Interviewer: The target is a Caenorhabditis DUF38 domain-containing protein: MQLESTKDWDLYLDRCPDLGVGFARKFMDIDVNIRSSLNFGSVSNETIDDFIERMGDLKIFDRTDALVRFETNNPEKHMIMKKFERRQYSREHRFVMVVVSADIEASQYDNYLFG

The starting minibinder has 68 residues: EEVLKEAKAFIKSVLPPYVPPKEERRFLIYKYKKKDEEYFLFVFITPLSENKIVIRIFLIPKPKPKKQ

Computed backbone of the complex, before any changes:
Amino acid sequence: MQLESTKDWDLYLDRCPDLGVGFARKFMDIDVNIRSSLNFGSVSNETIDDFIERMGDLKIFDRTDALVRFETNNPEKHMIMKKFERRQYSREHRFVMVVVSADIEASQYDNYLFG
Amino acid sequence: EEVLKEAKAFIKSVLPPYVPPKEERRFLIYKYKKKDEEYFLFVFITPLSENKIVIRIFLIPKPKPKKQ
């Protein structure tokens, strides 16, 4: 109750994709501040579709091949998540998720994702 | 302080507590098993300000005993 609107949360998870879904669900359920973010890595070829399936009943607002935008329990806030492919010197793919206003335009996605 | 308490409560609400973690002022340590392998989860909590919390979670394999 006191927690829903007071903090920007910045979470970084090392090679814990199963935990990423749990934290993402929690961000949807509690009213965290816009720009709160979750970054997690995966060594497998997990796709956006795999993430969507594991999350369950997402209300998808917008989607491309590499990005999904979905609603949260707060009608004024959405979440966007983008998969970043593994680079030459990296052992893992990265999934970056950020809480955004429900009013953003698609042209603003990179501003939130790259911070 | 209250920021650390909120961060710990948030972490505990997501991570399954089949064994209580080792709890320090600014970090938690969980024992974690996945597919017969044992790991430590180190959860470091850094309050940057009254309104910003950074949490880093690392999965670290437990050293295997020399004798198997």
């Amino acid at each position: 109750m006191q927690l829903e609107s007071t903090k920007d949360w910045d979470l970084y998870l090392d090679r814990c994709p199963d935990l990423g879904v749990g934290f993402a669900r929690k961000f949807m359920d509690i009213d965290v501040n816009i720009r709160s973010s979750l970054n997690f890595g995966s060594v497998s070829n997990e796709t956006i579709d795999d993430f969507i399936e594991r999350m369950g009943d997402l209300k998808i607002f917008d989607r491309t091949d590499a990005l999904v935008r979905f609603e949260t329990n707060n009608p004024e806030k959405h979440m966007i998540m983008k998969k970043f492919e593994r680079r030459q010197y990296s052992r893992e793919h990265r999934f970056v998720m950020v809480v955004v206003s429900a009013d953003i335009e698609a042209s603003q996605y990179d501003n939130y994702l790259f911070g | 302080e209250e920021v650390l308490k909120e961060a710990k409560a948030f972490i505990k609400s997501v991570l399954p507590p089949y064994v209580p973690p080792k709890e320090e002022r600014r970090f938690l340590i969980y024992k974690y098993k996945k597919k017969d392998e044992e790991y430590f989860l180190f959860v470091f909590i850094t309050p940057l300000s009254e309104n910003k919390i950074v949490i880093r979670i690392f999965l670290i394999p437990k050293p295997k005993p020399k004798k198997q």

Where does it sit?

Designer: Its third strand pairs with the target's Asp8 to Asp14 strand, while its first helix covers target Trp9, Phe23 and Lys26. All structures and binding changes here are computed predictions, not measurements.

Interviewer: Is predicted binding preserved, improved or reduced after mutating the binder's glutamate 6 to aspartate, glutamate 50 to tryptophan, isoleucine 55 to threonine and leucine 59 to alanine?

Designer: Reduced, with no reliable placement. Originally, Ile55 rests against target Trp9 and Leu11, and Glu6 pairs with target Lys7. Polar threonine and shorter aspartate may serve less well.

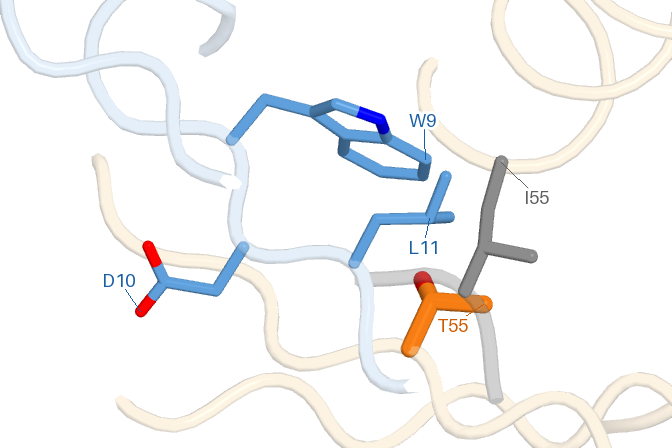
Isoleucine 55 (gray) to threonine (orange), with target Trp9, Asp10 and Leu11 in blue. Dashes in these pictures mark polar contacts in a single prediction; only those that persist from model to model count as bonds in the text.

Interviewer: What are serine 13 to alanine, lysine 52 to arginine and isoleucine 53 to threonine likely to do?

Designer: Likely diminish binding. Arg52 gains a salt bridge to target Asp10, but alanine cannot keep serine's hydrogen bond to target Lys26, and the binder's helix loses some packing.

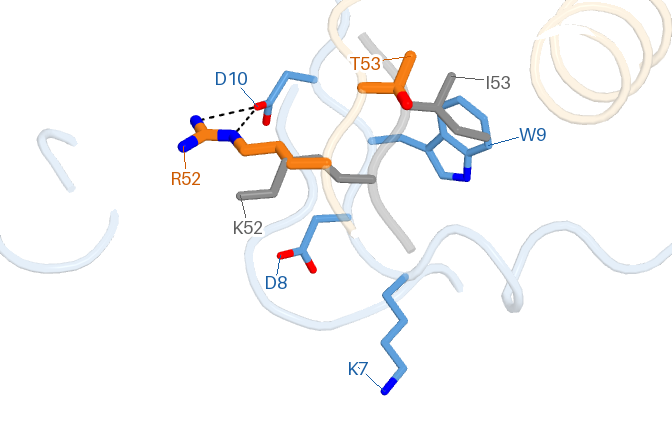
Isoleucine 53 to threonine and lysine 52 to arginine, beside target Lys7 through Asp10.

Interviewer: Characterise serine 13 to threonine, leucine 15 to histidine and glutamate 50 to aspartate.

Designer: Greatly impaired predicted binding, and an uncertain pose. Leu15 lies against target Leu19 and Phe23, a greasy patch that may disfavor histidine.

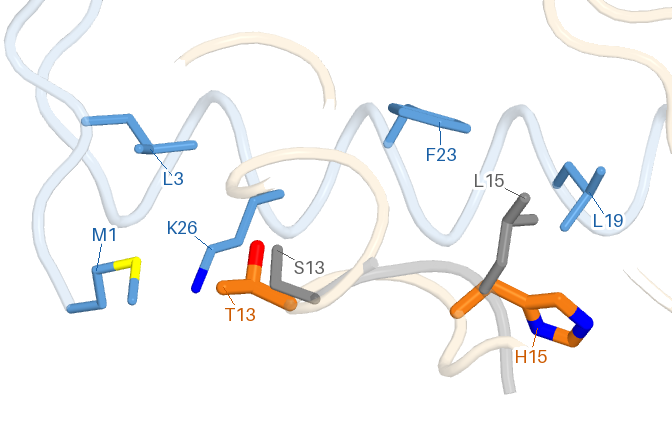
Leucine 15 to histidine and serine 13 to threonine, near target Leu19, Phe23 and Lys26.

Interviewer: How does binding fare with isoleucine 11 to tyrosine, valine 14 to tryptophan, leucine 41 to isoleucine and isoleucine 57 to valine?

Designer: Sharply reduced, in a prediction that settles on no clear arrangement. Binder Ile11, Val14 and Ile57 surround target Phe23, so added rings plausibly overcrowd it.

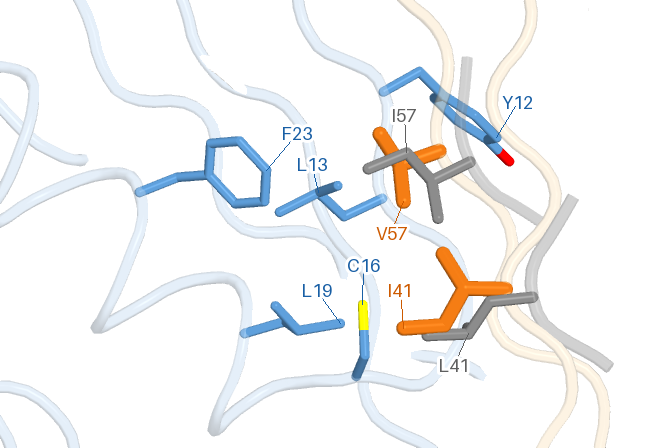
Isoleucine 57 to valine and leucine 41 to isoleucine, near target Leu13, Leu19 and Phe23.

Interviewer: What should isoleucine 53 to threonine, arginine 56 to glutamate and isoleucine 57 to valine do?

Designer: Likely diminish binding greatly. The original side chains cover target Trp9, Tyr12 and Leu13 respectively. That packing may thin, though there is no dependable structure to inspect.

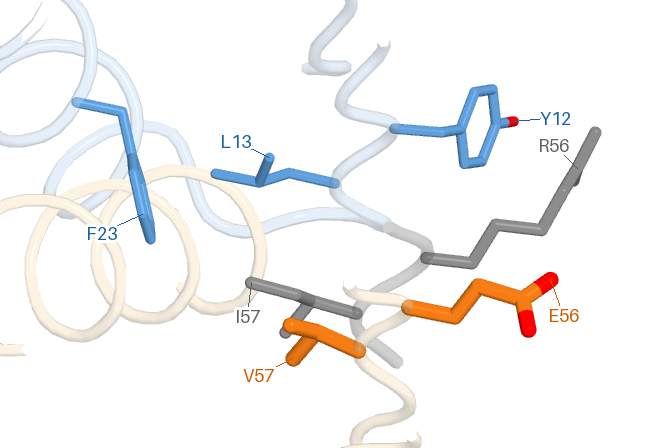
Isoleucine 57 to valine and arginine 56 to glutamate, overlaid on the earlier pose by target Tyr12, Leu13 and Phe23.

Interviewer: Characterise glutamate 2 to arginine, lysine 52 to arginine and phenylalanine 58 to histidine.

Designer: Improved predicted binding, making this the best design so far. Arg52 adds a salt bridge to target Asp10, and His58 hydrogen bonds to target Asp14, which phenylalanine only leans on. Both seem suited to this acidic strand. Arg2 makes no lasting contact.

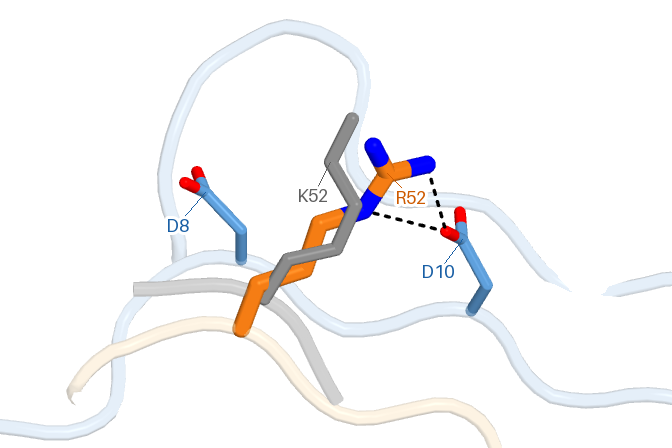
Lysine 52 to arginine, with target Asp8 and Asp10.

Interviewer: From there, what follows arginine 2 to isoleucine, serine 49 to asparagine and isoleucine 53 to threonine?

Designer: Predicted binding is much reduced, and placement is unclear. Of the replaced residues, only Ile53 steadily touches the target, packing against its Trp9, but the cause isn't isolated.

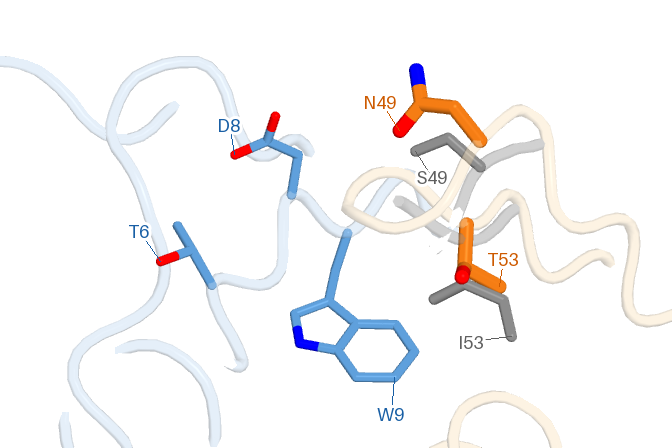
Isoleucine 53 to threonine and serine 49 to asparagine, with target Thr6, Asp8 and Trp9.

Interviewer: What are tyrosine 32 to arginine, isoleucine 53 to threonine, arginine 56 to glutamate and leucine 59 to glutamine likely to do?

Designer: Likely enhance binding, and all carry forward. Unlike tyrosine, Arg32 reaches the target's helix, forming a salt bridge with its Asp18 and touching its Leu19. Where leucine only grazes, Gln59 hydrogen bonds to the backbone of target Asp14 and Arg15. Thr53 and Glu56 give up packing, so they may simply be tolerated.

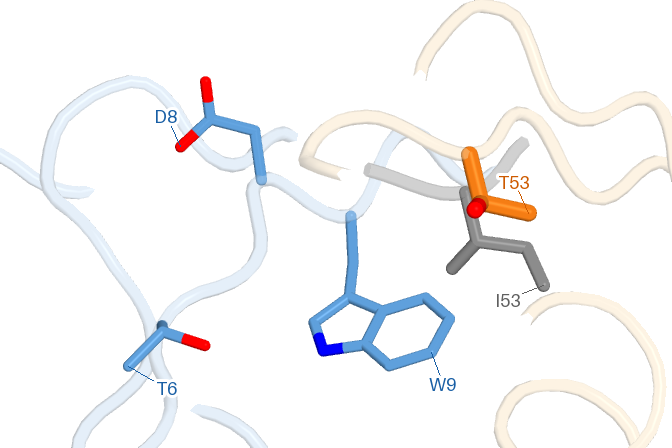
Isoleucine 53 to threonine, beside target Thr6, Asp8 and Trp9.

Interviewer: Characterise lysine 5 to arginine, isoleucine 11 to valine and phenylalanine 40 to arginine.

Designer: Improved modelled binding, so these stay too. Val11 meets target Phe23, a contact Ile11 has by now lost. Neither arginine engages the target, but Glu6 gains hydrogen bonds to the backbone of target Glu4 and Ser5, perhaps because the binder's helix resettles.

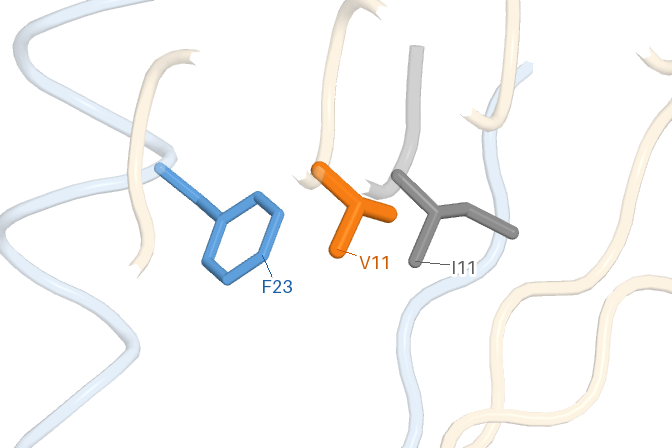
Isoleucine 11 to valine, with target Phe23.

Interviewer: Is predicted binding preserved, improved or reduced by glutamate 37 to arginine, proline 47 to isoleucine, lysine 64 to aspartate and lysine 67 to isoleucine?

Designer: Greatly reduced. None holds a target contact before or after, so there is no direct explanation, although binder Glu6 loses its new hydrogen bonds.

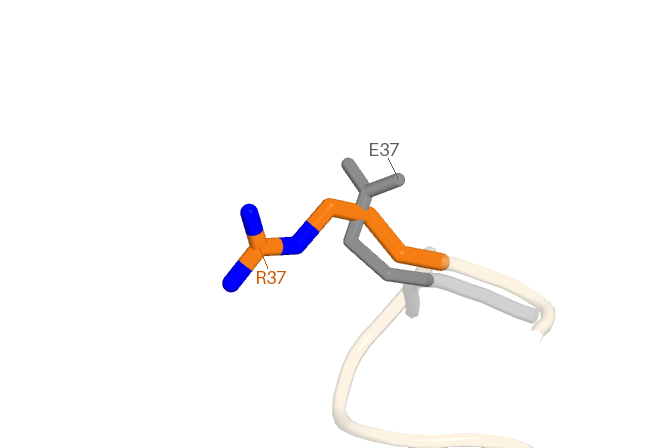
Glutamate 37 to arginine, with the old binder overlaid on the new pose and no target residue nearby.

Interviewer: What should serine 13 to alanine, valine 19 to proline and glutamate 37 to arginine do?

Designer: Likely diminish binding. Ser13 rests against target Lys26, which alanine scarcely reaches. The other mutations lie outside the interface, and binder Glu6 again loses those bonds.

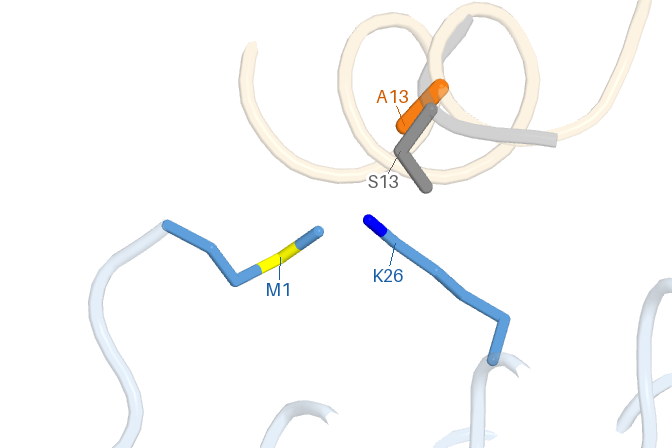
Serine 13 to alanine, near target Met1 and Lys26.

Interviewer: Characterise asparagine 51 to aspartate, threonine 53 to histidine and isoleucine 57 to tyrosine.

Designer: Severely impaired predicted binding, without a trustworthy pose. Ile57 fits among target Leu13, Cys16 and Phe23, where tyrosine may be too bulky. Asp51 could also repel target Asp8.

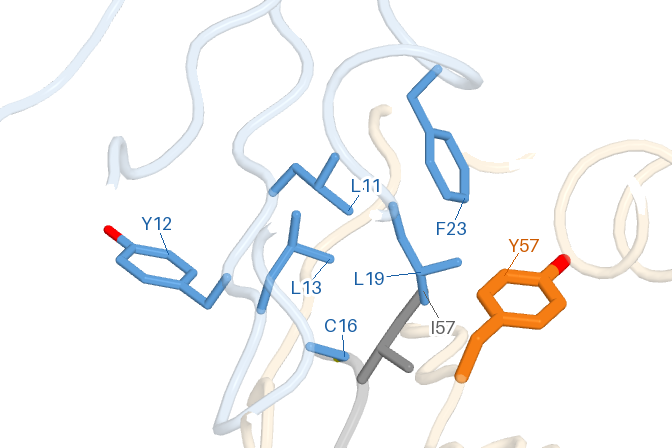
Isoleucine 57 to tyrosine, overlaid on the earlier pose by target Leu13, Cys16 and Phe23.

Interviewer: How does binding fare with glutamate 6 to glutamine, glutamate 50 to lysine, arginine 52 to alanine and histidine 58 to phenylalanine?

Designer: Much reduced in the prediction, with the complex unresolved. Alanine cannot replace Arg52's salt bridges to target Asp8 and Asp10, nor phenylalanine His58's hydrogen bond to target Asp14. Either loss could contribute.

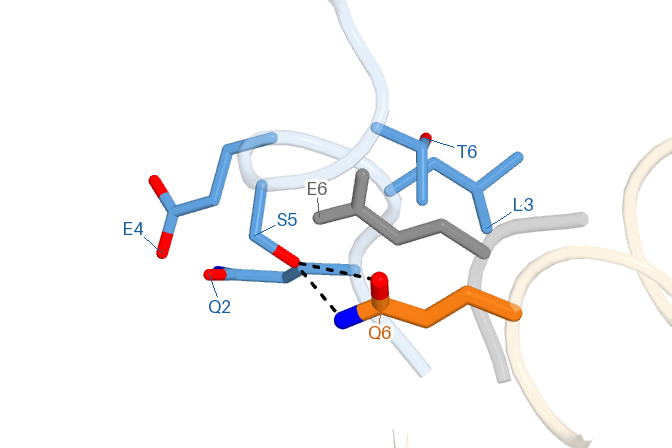
Glutamate 6 to glutamine, beside target Gln2 through Thr6.

Interviewer: What are tyrosine 30 to phenylalanine, arginine 32 to tyrosine, glutamate 38 to proline and proline 47 to isoleucine likely to do?

Designer: Likely diminish binding greatly. Tyr32 forfeits arginine's contacts with target Asp18 and Leu19, and Pro38 may disturb the binder's second strand.

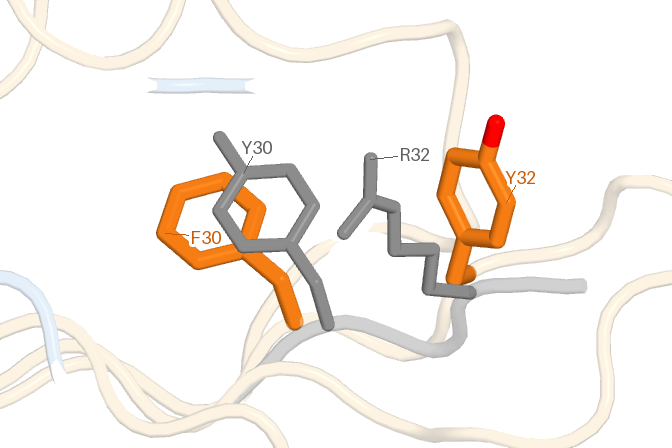
Arginine 32 to tyrosine and tyrosine 30 to phenylalanine, with the old binder overlaid on the new pose and no target residue nearby.

Interviewer: Characterise glutamate 6 to isoleucine, phenylalanine 10 to histidine, arginine 52 to aspartate and glutamate 56 to arginine.

Designer: Heavily impaired predicted binding, and no convincing placement this round. Phe10 nestles among target Trp9, Phe23 and Phe27, which probably suit histidine poorly. Asp52 would face the target's aspartates with like charge.

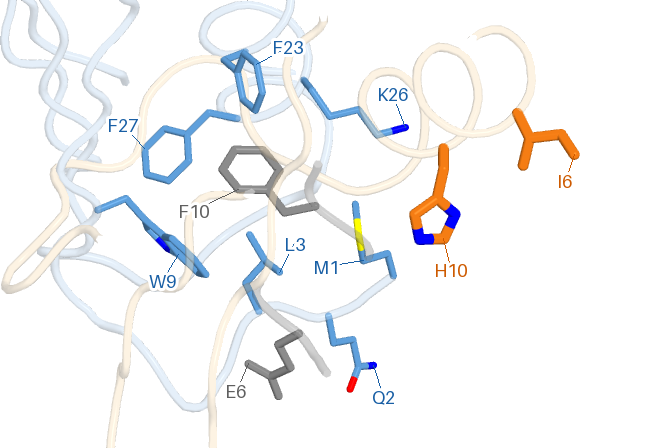
Phenylalanine 10 to histidine and glutamate 6 to isoleucine, overlaid on the earlier pose by target Leu3, Trp9, Phe23 and Phe27.

Interviewer: Is predicted binding preserved, improved or reduced by glutamate 6 to tyrosine, asparagine 51 to glutamate and glutamate 56 to valine?

Designer: Reduced. Tyr6 touches target Ser5 without glutamate's hydrogen bonds. Glu51 keeps the backbone pairing but brings negative charge near target Asp8. Val56 retains contact with target Tyr12.

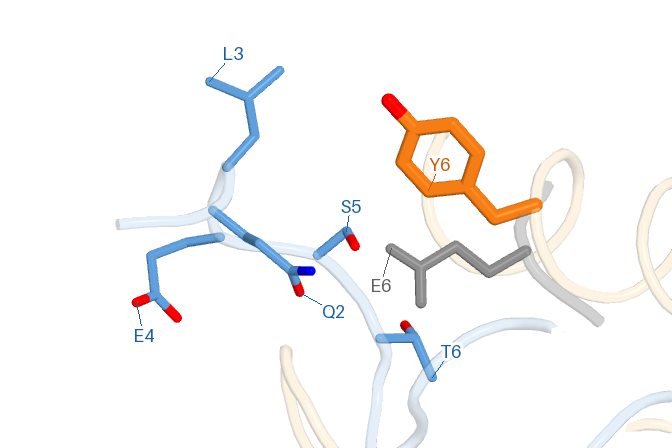
Glutamate 6 to tyrosine, beside target Gln2 through Thr6.

Interviewer: Which design is best overall?

Designer: The one combining rounds six, eight and nine, predicted to bind far better than the start: ERVLREAKAFVKSVLPPYVPPKEERRFLIYKRKKKDEEYRLFVFITPLSENRTVIEIHQIPKPKPKKQ

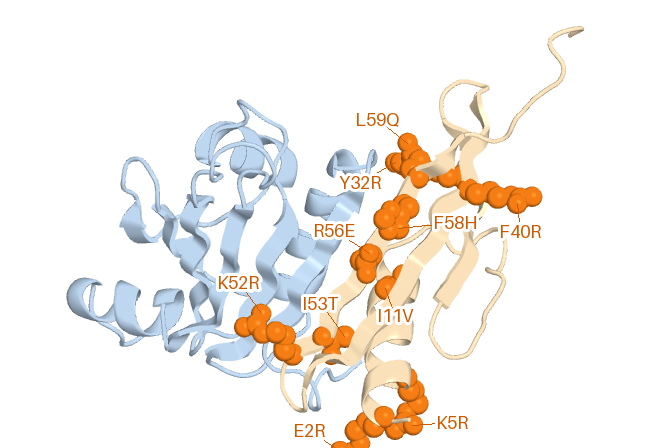
The final complex, target pale blue and binder pale orange, with changed side chains as orange spheres.

Interviewer: What does this target want from a binder?

Designer: The predictions favor backbone pairing along binder positions 51 to 59, with hydrophobic Phe10, Val11, Val14, Leu15, Ile55 and Ile57 covering the target's patch around Trp9, Leu19 and Phe23. They also favor partners for its acids: Arg52 for target Asp8 and Asp10, His58 for target Asp14, and Arg32 for target Asp18. Binder Glu6 and Gln59 add hydrogen bonds to the target's loops.

Because mutations come in groups, individual roles remain inferences. Still, the predictions argue against bulkier or more polar side chains in the hydrophobic cluster, acids at binder positions 51 and 52, and assuming that distant mutations are harmless.